User: The target is a DUF4398 domain-containing protein from Marinobacter sp.: MIKHKSMLYTAGITGIALSIGGCASPGERPDSDLQSAEASLQQAVAADAREYEPVLLNNAQNKVADAKSLIEREKYTEAERLLEQAAVDAQLAGARADTAKARQAVEEINSNIESLRKQMNQDQ

The starting nanobody, numbered sequentially along its chain, is: QVQLQESGGGLVQAGGSLRLSCAASGSTFTFRYMGWYRQAPGKQRELVAHSKDDGRTFYADSVKGRFTISRDNAKNTVYLQMNSLKPEDTAVYYCNADGKTSSGIYEFYWGQGTQVTVSS

In silico complex, binder last:
């Protein structure tokens, strides 16, 4: 009785340990992380990241696609990590796009002022 | 339903040329961007080139001077002329387009991909 129970417990733990390299528990589906990453992508696209940060936007899109593939294979912990990274990449792409748009607007204003200054000086 | 159909892929020797085409159907709007991405075995998908509806273009550093993107907005079609091909250009090439739906959400549409193989 005790030897049989100990053997079952040991066999169960040994069986789990033998599979540690090949089969891990899938964990929980990262649905909220997926929604957050997709929302961050929408915000980045609305900020024109495709124009100003196309490579970083593509990296975020790749991570979401890879994470969806991992979810289908029930590799939820790995998918969650990618989705967290995708959200950060998308937020960065959007923030950099907003900065680039603001810088470009300032450069246009300065160029217009310089053109008017040159025109006024020439009219003298 | 929006569908993107690539054509023009194949096997070519290094130094050769290919021209990819991608026609979009099922859209009621002009796409803001159309472009090309590629994915080599064991690599992440990377942006190759895109064309905005106002004529502005982007090229990855690895293809500048060798590849030329163009588009025909009336046909919702984008082209990629690939010259001076290298073995490193071997990949599946995906057409992509994006646009704003009537609900105000941006959607990305992908083709199924076309294989380009450049032999040395």
């Amino acid at each position: 009785m005790i030897k049989h129970k100990s053997m079952l417990y040991t066999a169960g733990i040994t069986g789990i340990a033998l599979s540690i390299g090949g089969c891990a528990s899938p964990g929980e589906r990262p649905d909220s992380d997926l929604q957050s990453a997709e929302a961050s992508l929408q915000q980045a696209v609305a900020a024109d990241a495709r124009e100003y940060e196309p490579v970083l936007l593509n990296n975020a899109q790749n991570k979401v696609a890879d994470a969806k593939s991992l979810i289908e294979r029930e590799k939820y912990t790995e998918a969650e990590r990618l989705l967290e990274q995708a959200a950060v990449d998308a937020q960065l792409a959007g923030a950099r796009a907003d900065t680039a748009k603001a810088r470009q607007a300032v450069e246009e204003i300065n160029s217009n002022i310089e053109s008017l200054r040159k025109q006024m000086n020439q009219d003298q | 339903q929006v569908q993107l159909q690539e054509s023009g892929g194949g096997l070519v020797q290094a130094g050769g040329s290919l021209r990819l085409s991608c026609a979009a159907s099922g859209s009621t709007f002009t796409f803001r961007y159309m472009g090309w991405y590629r994915q080599a075995p064991g690599k992440q998908r990377e942006l190759v080139a895109h064309s905005k509806d106002d004529g502005r273009t982007f090229y990855a550093d690895s293809v500048k001077g060798r590849f030329t993107i163009s588009r025909d907005n009336a046909k919702n079609t984008v082209y990629l002329q690939m010259n001076s091909l290298k073995p490193e250009d071997t990949a599946v090439y995906y057409c992509n387009a994006d646009g704003k739906t009537s609900s105000g959400i941006y959607e990305f549409y992908w083709g199924q991909g076309t294989q380009v193989t450049v032999s040395s």

Reply: All structures and binding outcomes discussed here are computed predictions rather than measurements.

User: Should the combination Y33H, R56K and F108R be avoided?

Reply: Yes, predicted binding drops sharply. In the starting binder, Tyr33 rests against target Arg50 and Glu51, Arg56 forms a salt bridge with that glutamate, and Phe108 lies against target Val45 and Gln61. The variant has no reliable pose, and no single replacement can be blamed. The starting design remains the reference.

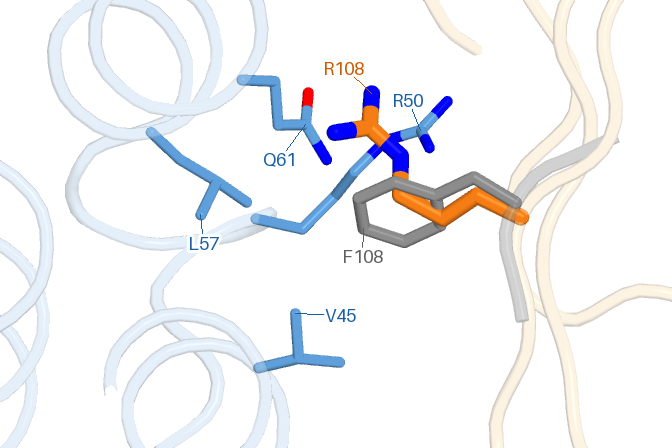
F108R is overlaid on the reference pose near target Val45 and Gln61, with the old side chain gray, the new one orange and target residues blue. The close-ups each come from a single predicted structure, whose polar contacts are dashed; the description keeps to bonds found in a majority of the models.

User: Evaluate the effect of F108G alone on affinity.

Reply: Predicted affinity decreases greatly. Glycine removes the CDR3 ring that meets target Val45 and Gln61, and the binder cannot be placed with confidence. Lost packing or a more flexible backbone may be responsible.

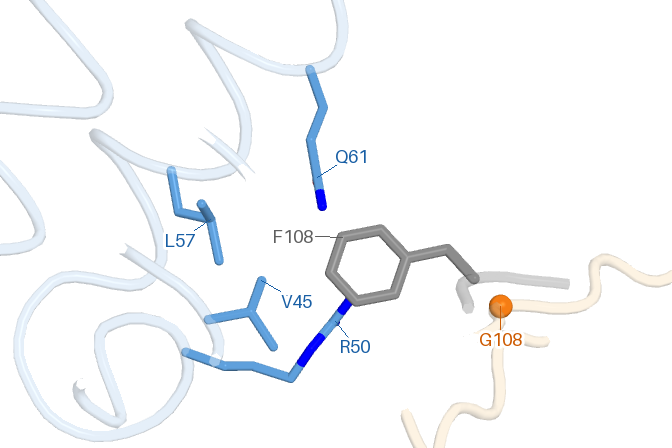
F108G is shown with target Val45, Arg50, Leu57 and Gln61.

User: Does D53Y strengthen the binder's hold?

Reply: Yes, it strengthens modelled binding and becomes the reference. Neither aspartate nor tyrosine at this CDR2 position keeps contact with the target, so the benefit is probably indirect. Elsewhere, binder Arg32 gains a hydrogen bond to the backbone of target Val45, while target Asp48 gains a hydrogen bond from binder Tyr33 and a salt bridge with binder Lys52.

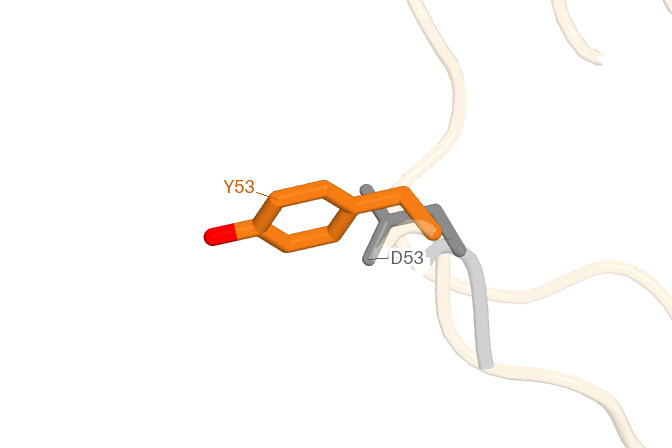
D53Y is shown with no target residue close enough to draw.

User: Do N96S, D98S and F108W together do anything to binding?

Reply: Yes, they are predicted to weaken it greatly. In the reference, target Arg50 has a hydrogen bond with binder Asn96 and a salt bridge with binder Asp98. The variant sits differently: Ser96 hydrogen-bonds to target Gln91, Trp108 leans on the same residue, and Ser98 has no lasting partner. Short, neutral serines may hold the arginine poorly, though the bulkier tryptophan could also matter.

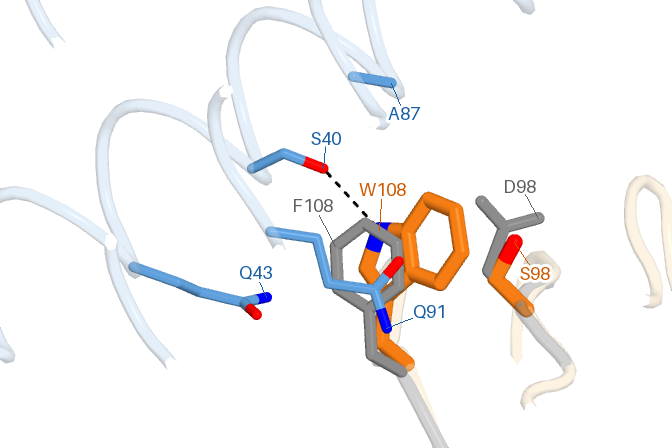
F108W and D98S appear near target Gln43, Ala87 and Gln91, with the old binder overlaid on the new pose.

User: Is the design with Y53D, D98E and I105T an improvement or a regression?

Reply: A predicted improvement, and the new reference. Binder Glu98 keeps the packing and salt bridge with target Arg50, and binder Tyr37 gains a hydrogen bond to it. Position 53 still has no stable contact, and Thr105 only grazes target Gln42, as isoleucine does. The added bond may help, but the replacements cannot be credited separately.

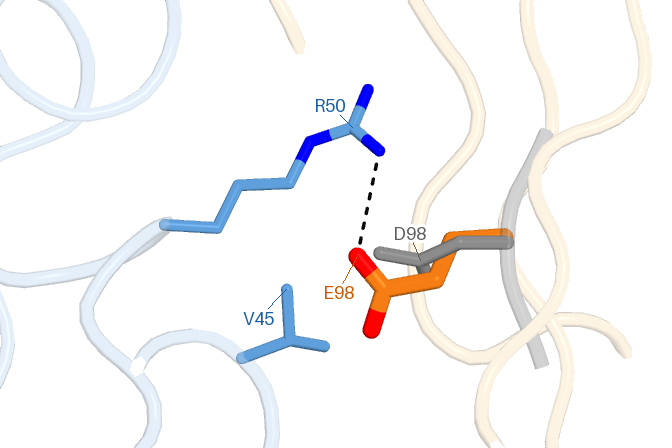
D98E is shown with target Val45 and Arg50.

User: Should D53Y, E98D and G99Y together be avoided?

Reply: No, they boost predicted binding, and this design, which retains Thr105, becomes the reference. Binder Asp98 pairs with target Arg50 as glutamate does, while positions 53 and 99 make no consistent contact before or after. Binder Tyr33 gains packing against target Glu51, and binder Arg32 loses its salt bridge to target Asp48. These contacts do not clearly explain the gain.

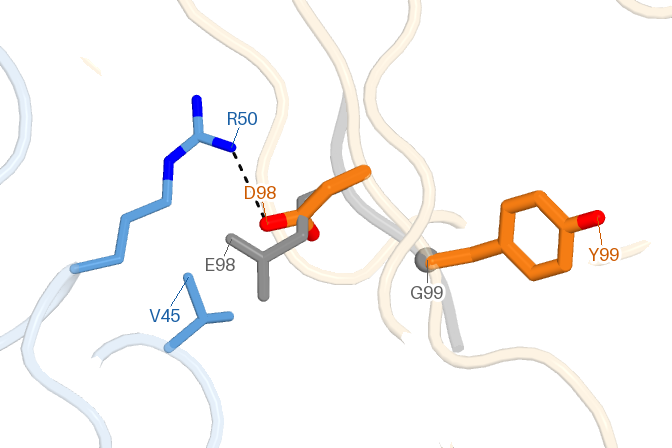
E98D and G99Y are shown with target Val45 and Arg50.

User: Evaluate the effect of Y33Q on affinity.

Reply: Computed affinity falls steeply. Tyr33, in CDR1, lies against target Arg50 and Glu51 and hydrogen-bonds to the latter's backbone. With glutamine, no dependable pose emerges. Glutamine can form hydrogen bonds but lacks the broad ring, which probably supports this particular binding arrangement.

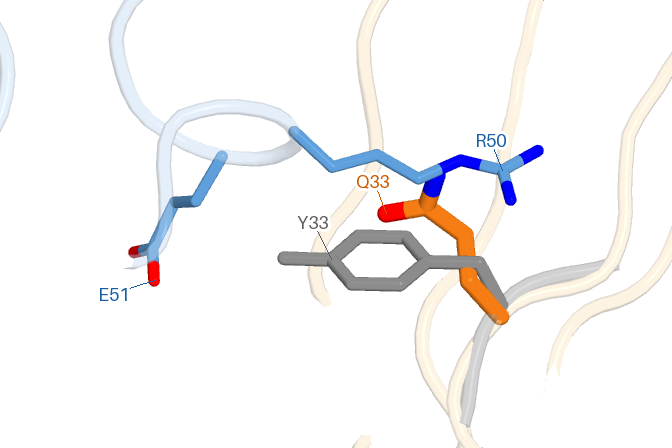
Y33Q is overlaid on the reference pose beside target Arg50 and Glu51.

User: Do R32A, T105L and Y106F strengthen the hold on the target?

Reply: No, modelled binding gets much weaker. The local changes look mild: Ala32 loses arginine's glancing contacts with target Val45 and Arg50, and Leu105 meets target Gln42 more fully. Phe106 keeps tyrosine's backbone hydrogen bond to target Gln42 and its packing against target Val45 and Ala46. Despite some gains elsewhere, hydrogen bonds disappear between the binder's Arg45 backbone and target Asn58, and between binder Asn96 and target Arg50, which may contribute.

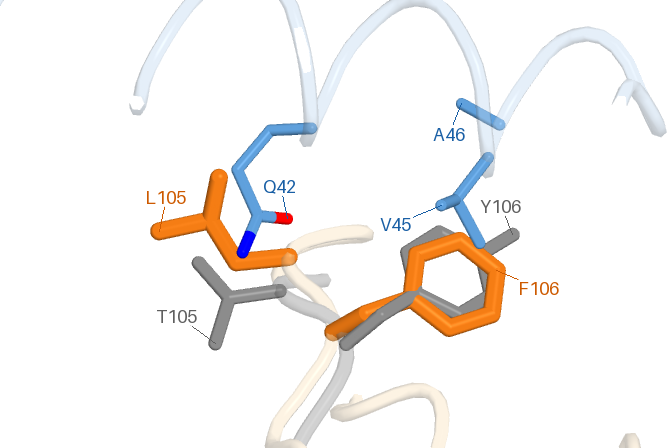
Y106F and T105L are shown with target Gln42, Val45 and Ala46.

User: Do N96H, A97K and F108D affect binding at all?

Reply: Yes, they weaken predicted binding. His96 only brushes target Arg50, where asparagine makes a hydrogen bond, and Lys97 loses alanine's faint contact there. Asp108 exchanges packing against target Val45 for a salt bridge to the same arginine. Binder Arg32 regains target Asp48 but also approaches the like-charged target Arg50. The new charge pairs apparently do not cover the costs.

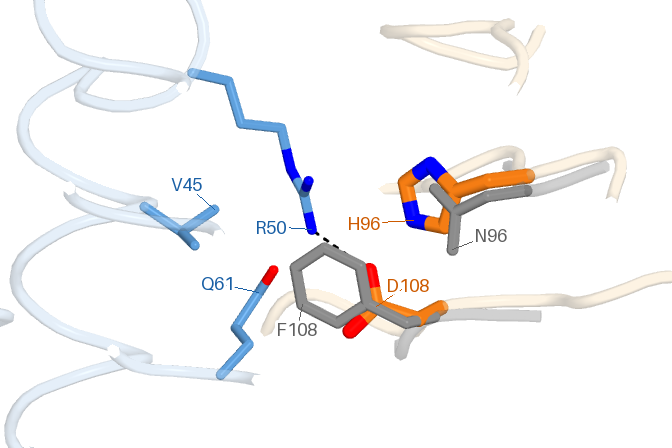
F108D and N96H are shown with target Val45, Arg50 and Gln61.

User: Is the F58L, Y106M and F108L design an improvement or a regression over the reference?

Reply: A large predicted regression. In the reference, binder Phe58 covers target Pro54 and Val55, binder Tyr106 covers target Val45 and Ala46, and binder Phe108 also meets that Val45. The variant finds no convincing pose. All the new side chains are hydrophobic, which suggests that shape matters as well as oiliness at one or more of these sites.

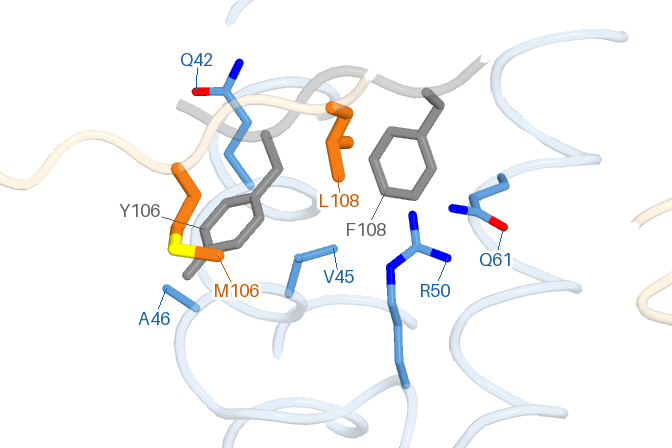
Y106M and F108L are shown with target Gln42, Val45 and Ala46.

User: Should Y33S, R56I and F108P together be avoided?

Reply: Not necessarily; predicted binding is about the same, and the reference stays. Ser33 and Ile56 give up their predecessors' contacts around target Glu51, and Pro108 leaves target Val45 and just grazes target Arg50. The pose shifts, and binder Tyr37 and His50 lose contacts too. However, binder Arg32 now forms a salt bridge with target Glu51, and binder Gln44 settles against target Asn62. This rearrangement may compensate, so the rings at 33 and 108 are not needed in every setting.

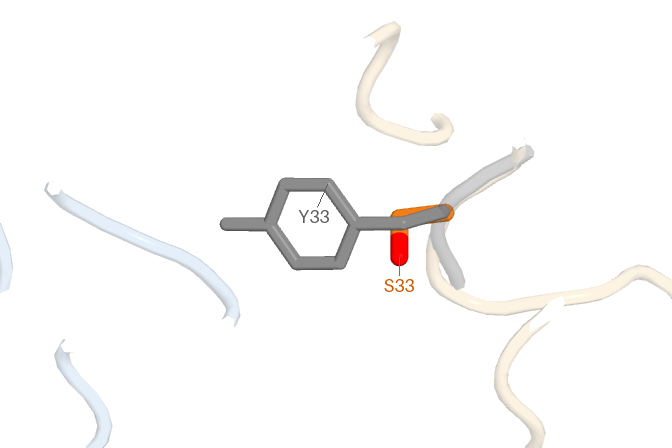
Y33S appears with the old binder overlaid on the new pose and no target residue close enough to draw.

User: Evaluate the effect of F108Y on affinity.

Reply: Expected affinity decreases. Tyr108 still rests against target Val45 and adds a hydrogen bond to target Gln61, while binder Arg32 regains its salt bridge to target Asp48. The contacts do not explain the decline, although stripping water from the new hydroxyl may cost more than its bond returns.

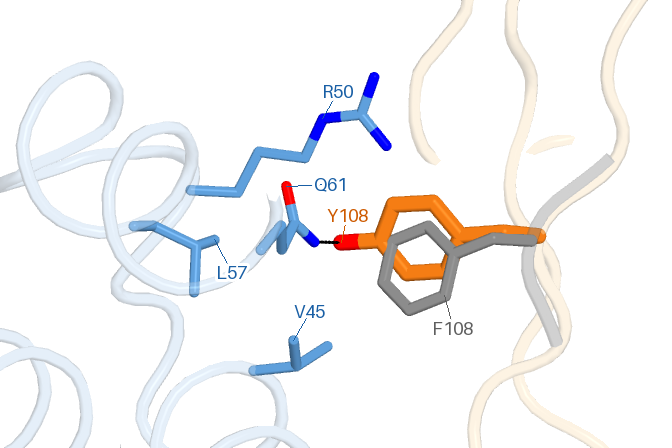
F108Y is shown with target Val45, Arg50, Leu57 and Gln61.

User: Do Y33H, R56G and F108V tighten the binder's grip?

Reply: No, computed binding gets weaker. In a shifted pose, His33 keeps only the packing against target Glu51, Gly56 loses the salt bridge to it, and Val108 meets target Arg50 instead of Val45. Binder Arg32 picks up target Glu51, but binder Tyr37 and Tyr106 lose their hydrogen bonds. Here the rearrangement seems to compensate only partly.

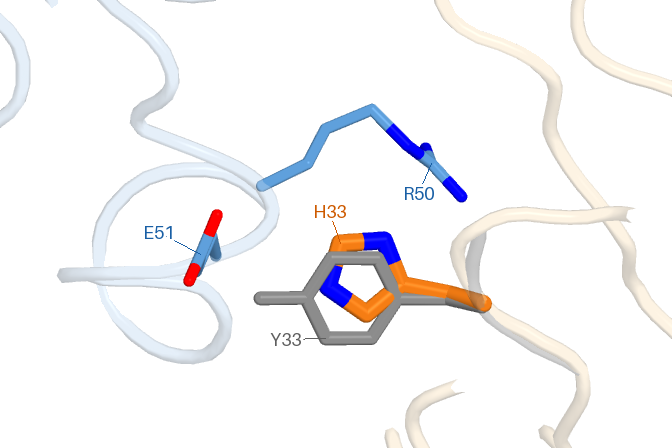
Y33H appears beside target Arg50 and Glu51, with the old binder overlaid on the new pose.

User: Do N96Y, Y106D and F108W make any difference to binding?

Reply: Yes, they weaken it severely in the prediction, leaving no trustworthy pose. Larger rings replace binder Asn96, which bonds to target Arg50, and binder Phe108, which touches target Val45. A charge replaces the ring lying on target Val45 and Ala46. Crowding and a poor match to this nonpolar patch are both plausible causes.

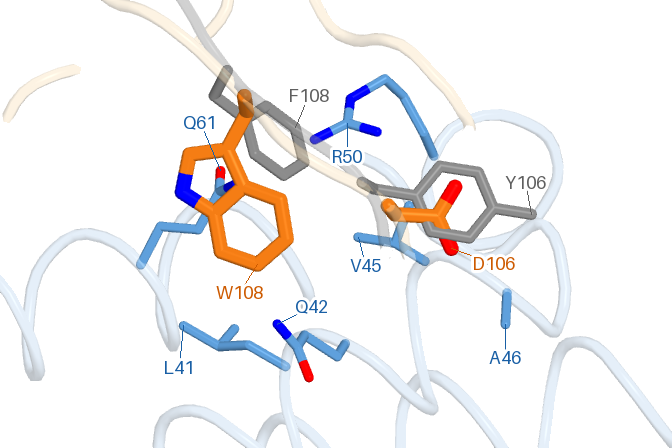
F108W and Y106D are shown with target Gln42, Val45, Ala46 and Arg50.

User: Are R32A, D98E and K100E together an improvement or a regression?

Reply: A large computed regression, with no reliable placement. In the reference, binder Arg32 only skims target Val45 and Arg50, Asp98 pairs with that arginine, and Lys100 has no steady partner. Glu98 keeps the salt bridge in an earlier design, so suspicion falls more on the other replacements, or on the overall move toward negative charge.

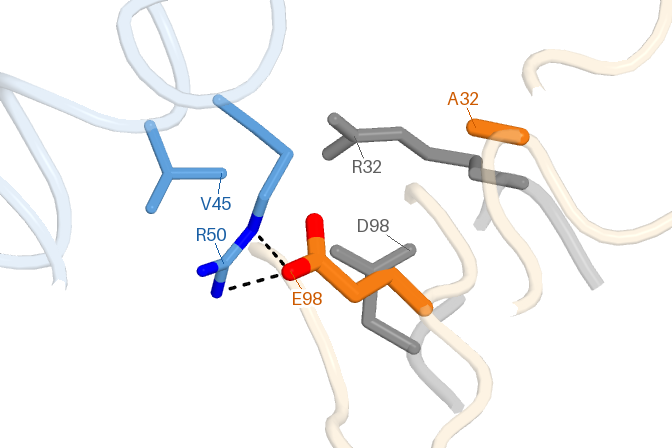
D98E and R32A are shown with target Val45 and Arg50.

User: Should the set Y33A, R56E and Y106V be avoided?

Reply: Yes, predicted binding drops a long way. Ala33 retains just a faint touch on target Arg50. Glu56 loses the salt bridge to target Glu51 and now shares its charge. Val106 still meets target Val45, but no longer target Ala46 or Gln42. New salt bridges from binder Arg32 to target Asp48 and Glu51 apparently cannot offset these losses.

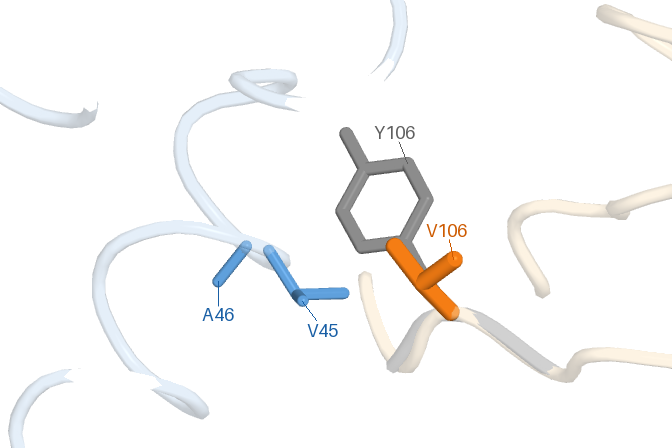
Y106V appears beside target Val45 and Ala46, with the old binder overlaid on the new pose.

User: Evaluate the effect of F58L, N96R and D98N on affinity.

Reply: Modelled affinity decreases sharply, and the pose is uncertain. Both binder Asn96 and Asp98 hold target Arg50 in the reference, so adding a positive charge and removing a negative one could repel it. Leucine may also cover target Pro54 and Val55 less well than binder Phe58.

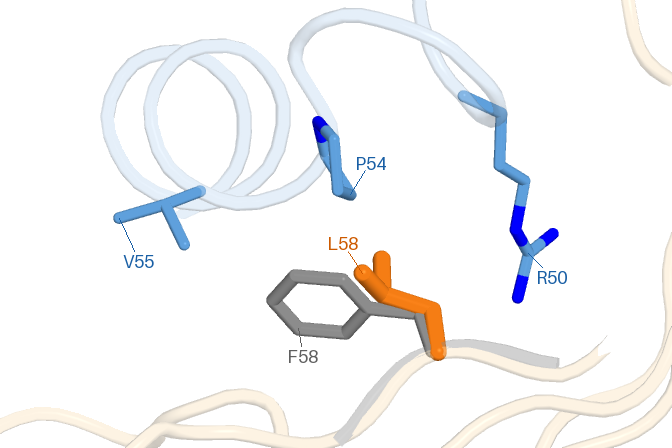
F58L is overlaid on the reference pose near target Arg50, Pro54 and Val55.

User: Do H50Y, R56E and Y106Q strengthen binding?

Reply: No, it is predicted to be far weaker, with no well-defined pose. Binder His50 fits against target Arg50 and Pro54, where tyrosine may be too large. Glu56 reverses the charge facing target Glu51, and Gln106 removes the ring from target Val45 and Ala46. Any of these could contribute.

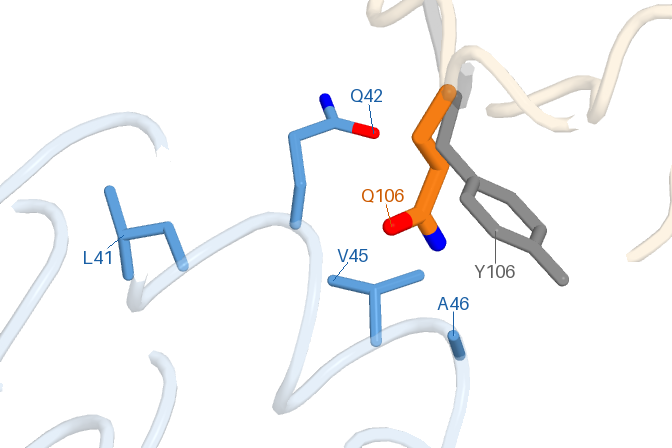
Y106Q is overlaid on the reference pose near target Gln42, Val45 and Ala46.

User: Which design is best overall, and what does this target want from a binder?

Reply: The best carries D53Y, G99Y and I105T relative to the start and is predicted to bind far better: QVQLQESGGGLVQAGGSLRLSCAASGSTFTFRYMGWYRQAPGKQRELVAHSKYDGRTFYADSVKGRFTISRDNAKNTVYLQMNSLKPEDTAVYYCNADYKTSSGTYEFYWGQGTQVTVSS

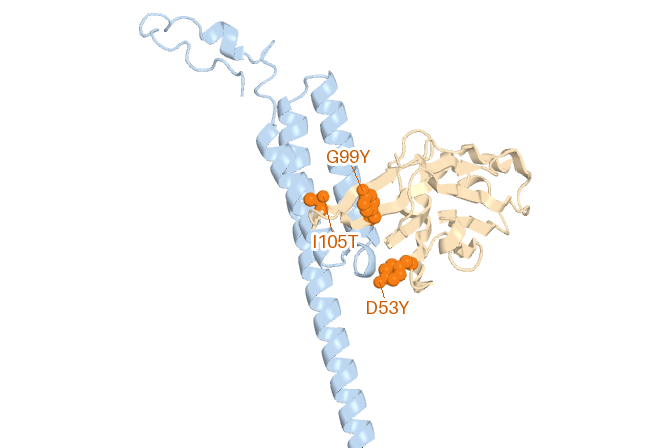
The whole complex shows the target in pale blue and the binder in pale orange, with side chains that differ from the start as orange spheres.

None of these replacements makes a firm target contact, so their benefit is probably indirect. At the helical binding site, the predictions favor surrounding target Arg50 with an acidic side chain at binder position 98, hydrogen bonds from binder Asn96 and Tyr37, and packing from binder Tyr33 and His50. Target Glu51 suits positive partners, here binder Lys52 and Arg56.

They also favor the binder's aromatic Tyr106 and Phe108 around target Val45, and its hydrophobic Phe58 and Leu47 around target Pro54. The framework adds hydrogen bonds, from Gln44 to target Asp66 and from the Arg45 backbone to target Asn58 and Asn62.

The predictions generally disfavor replacing the contacting rings, even conservatively, although one shifted design breaks even without Tyr33 and Phe108. They also argue against neutralizing binder position 98, making 56 acidic or enlarging 96, though that evidence comes only from combined replacements.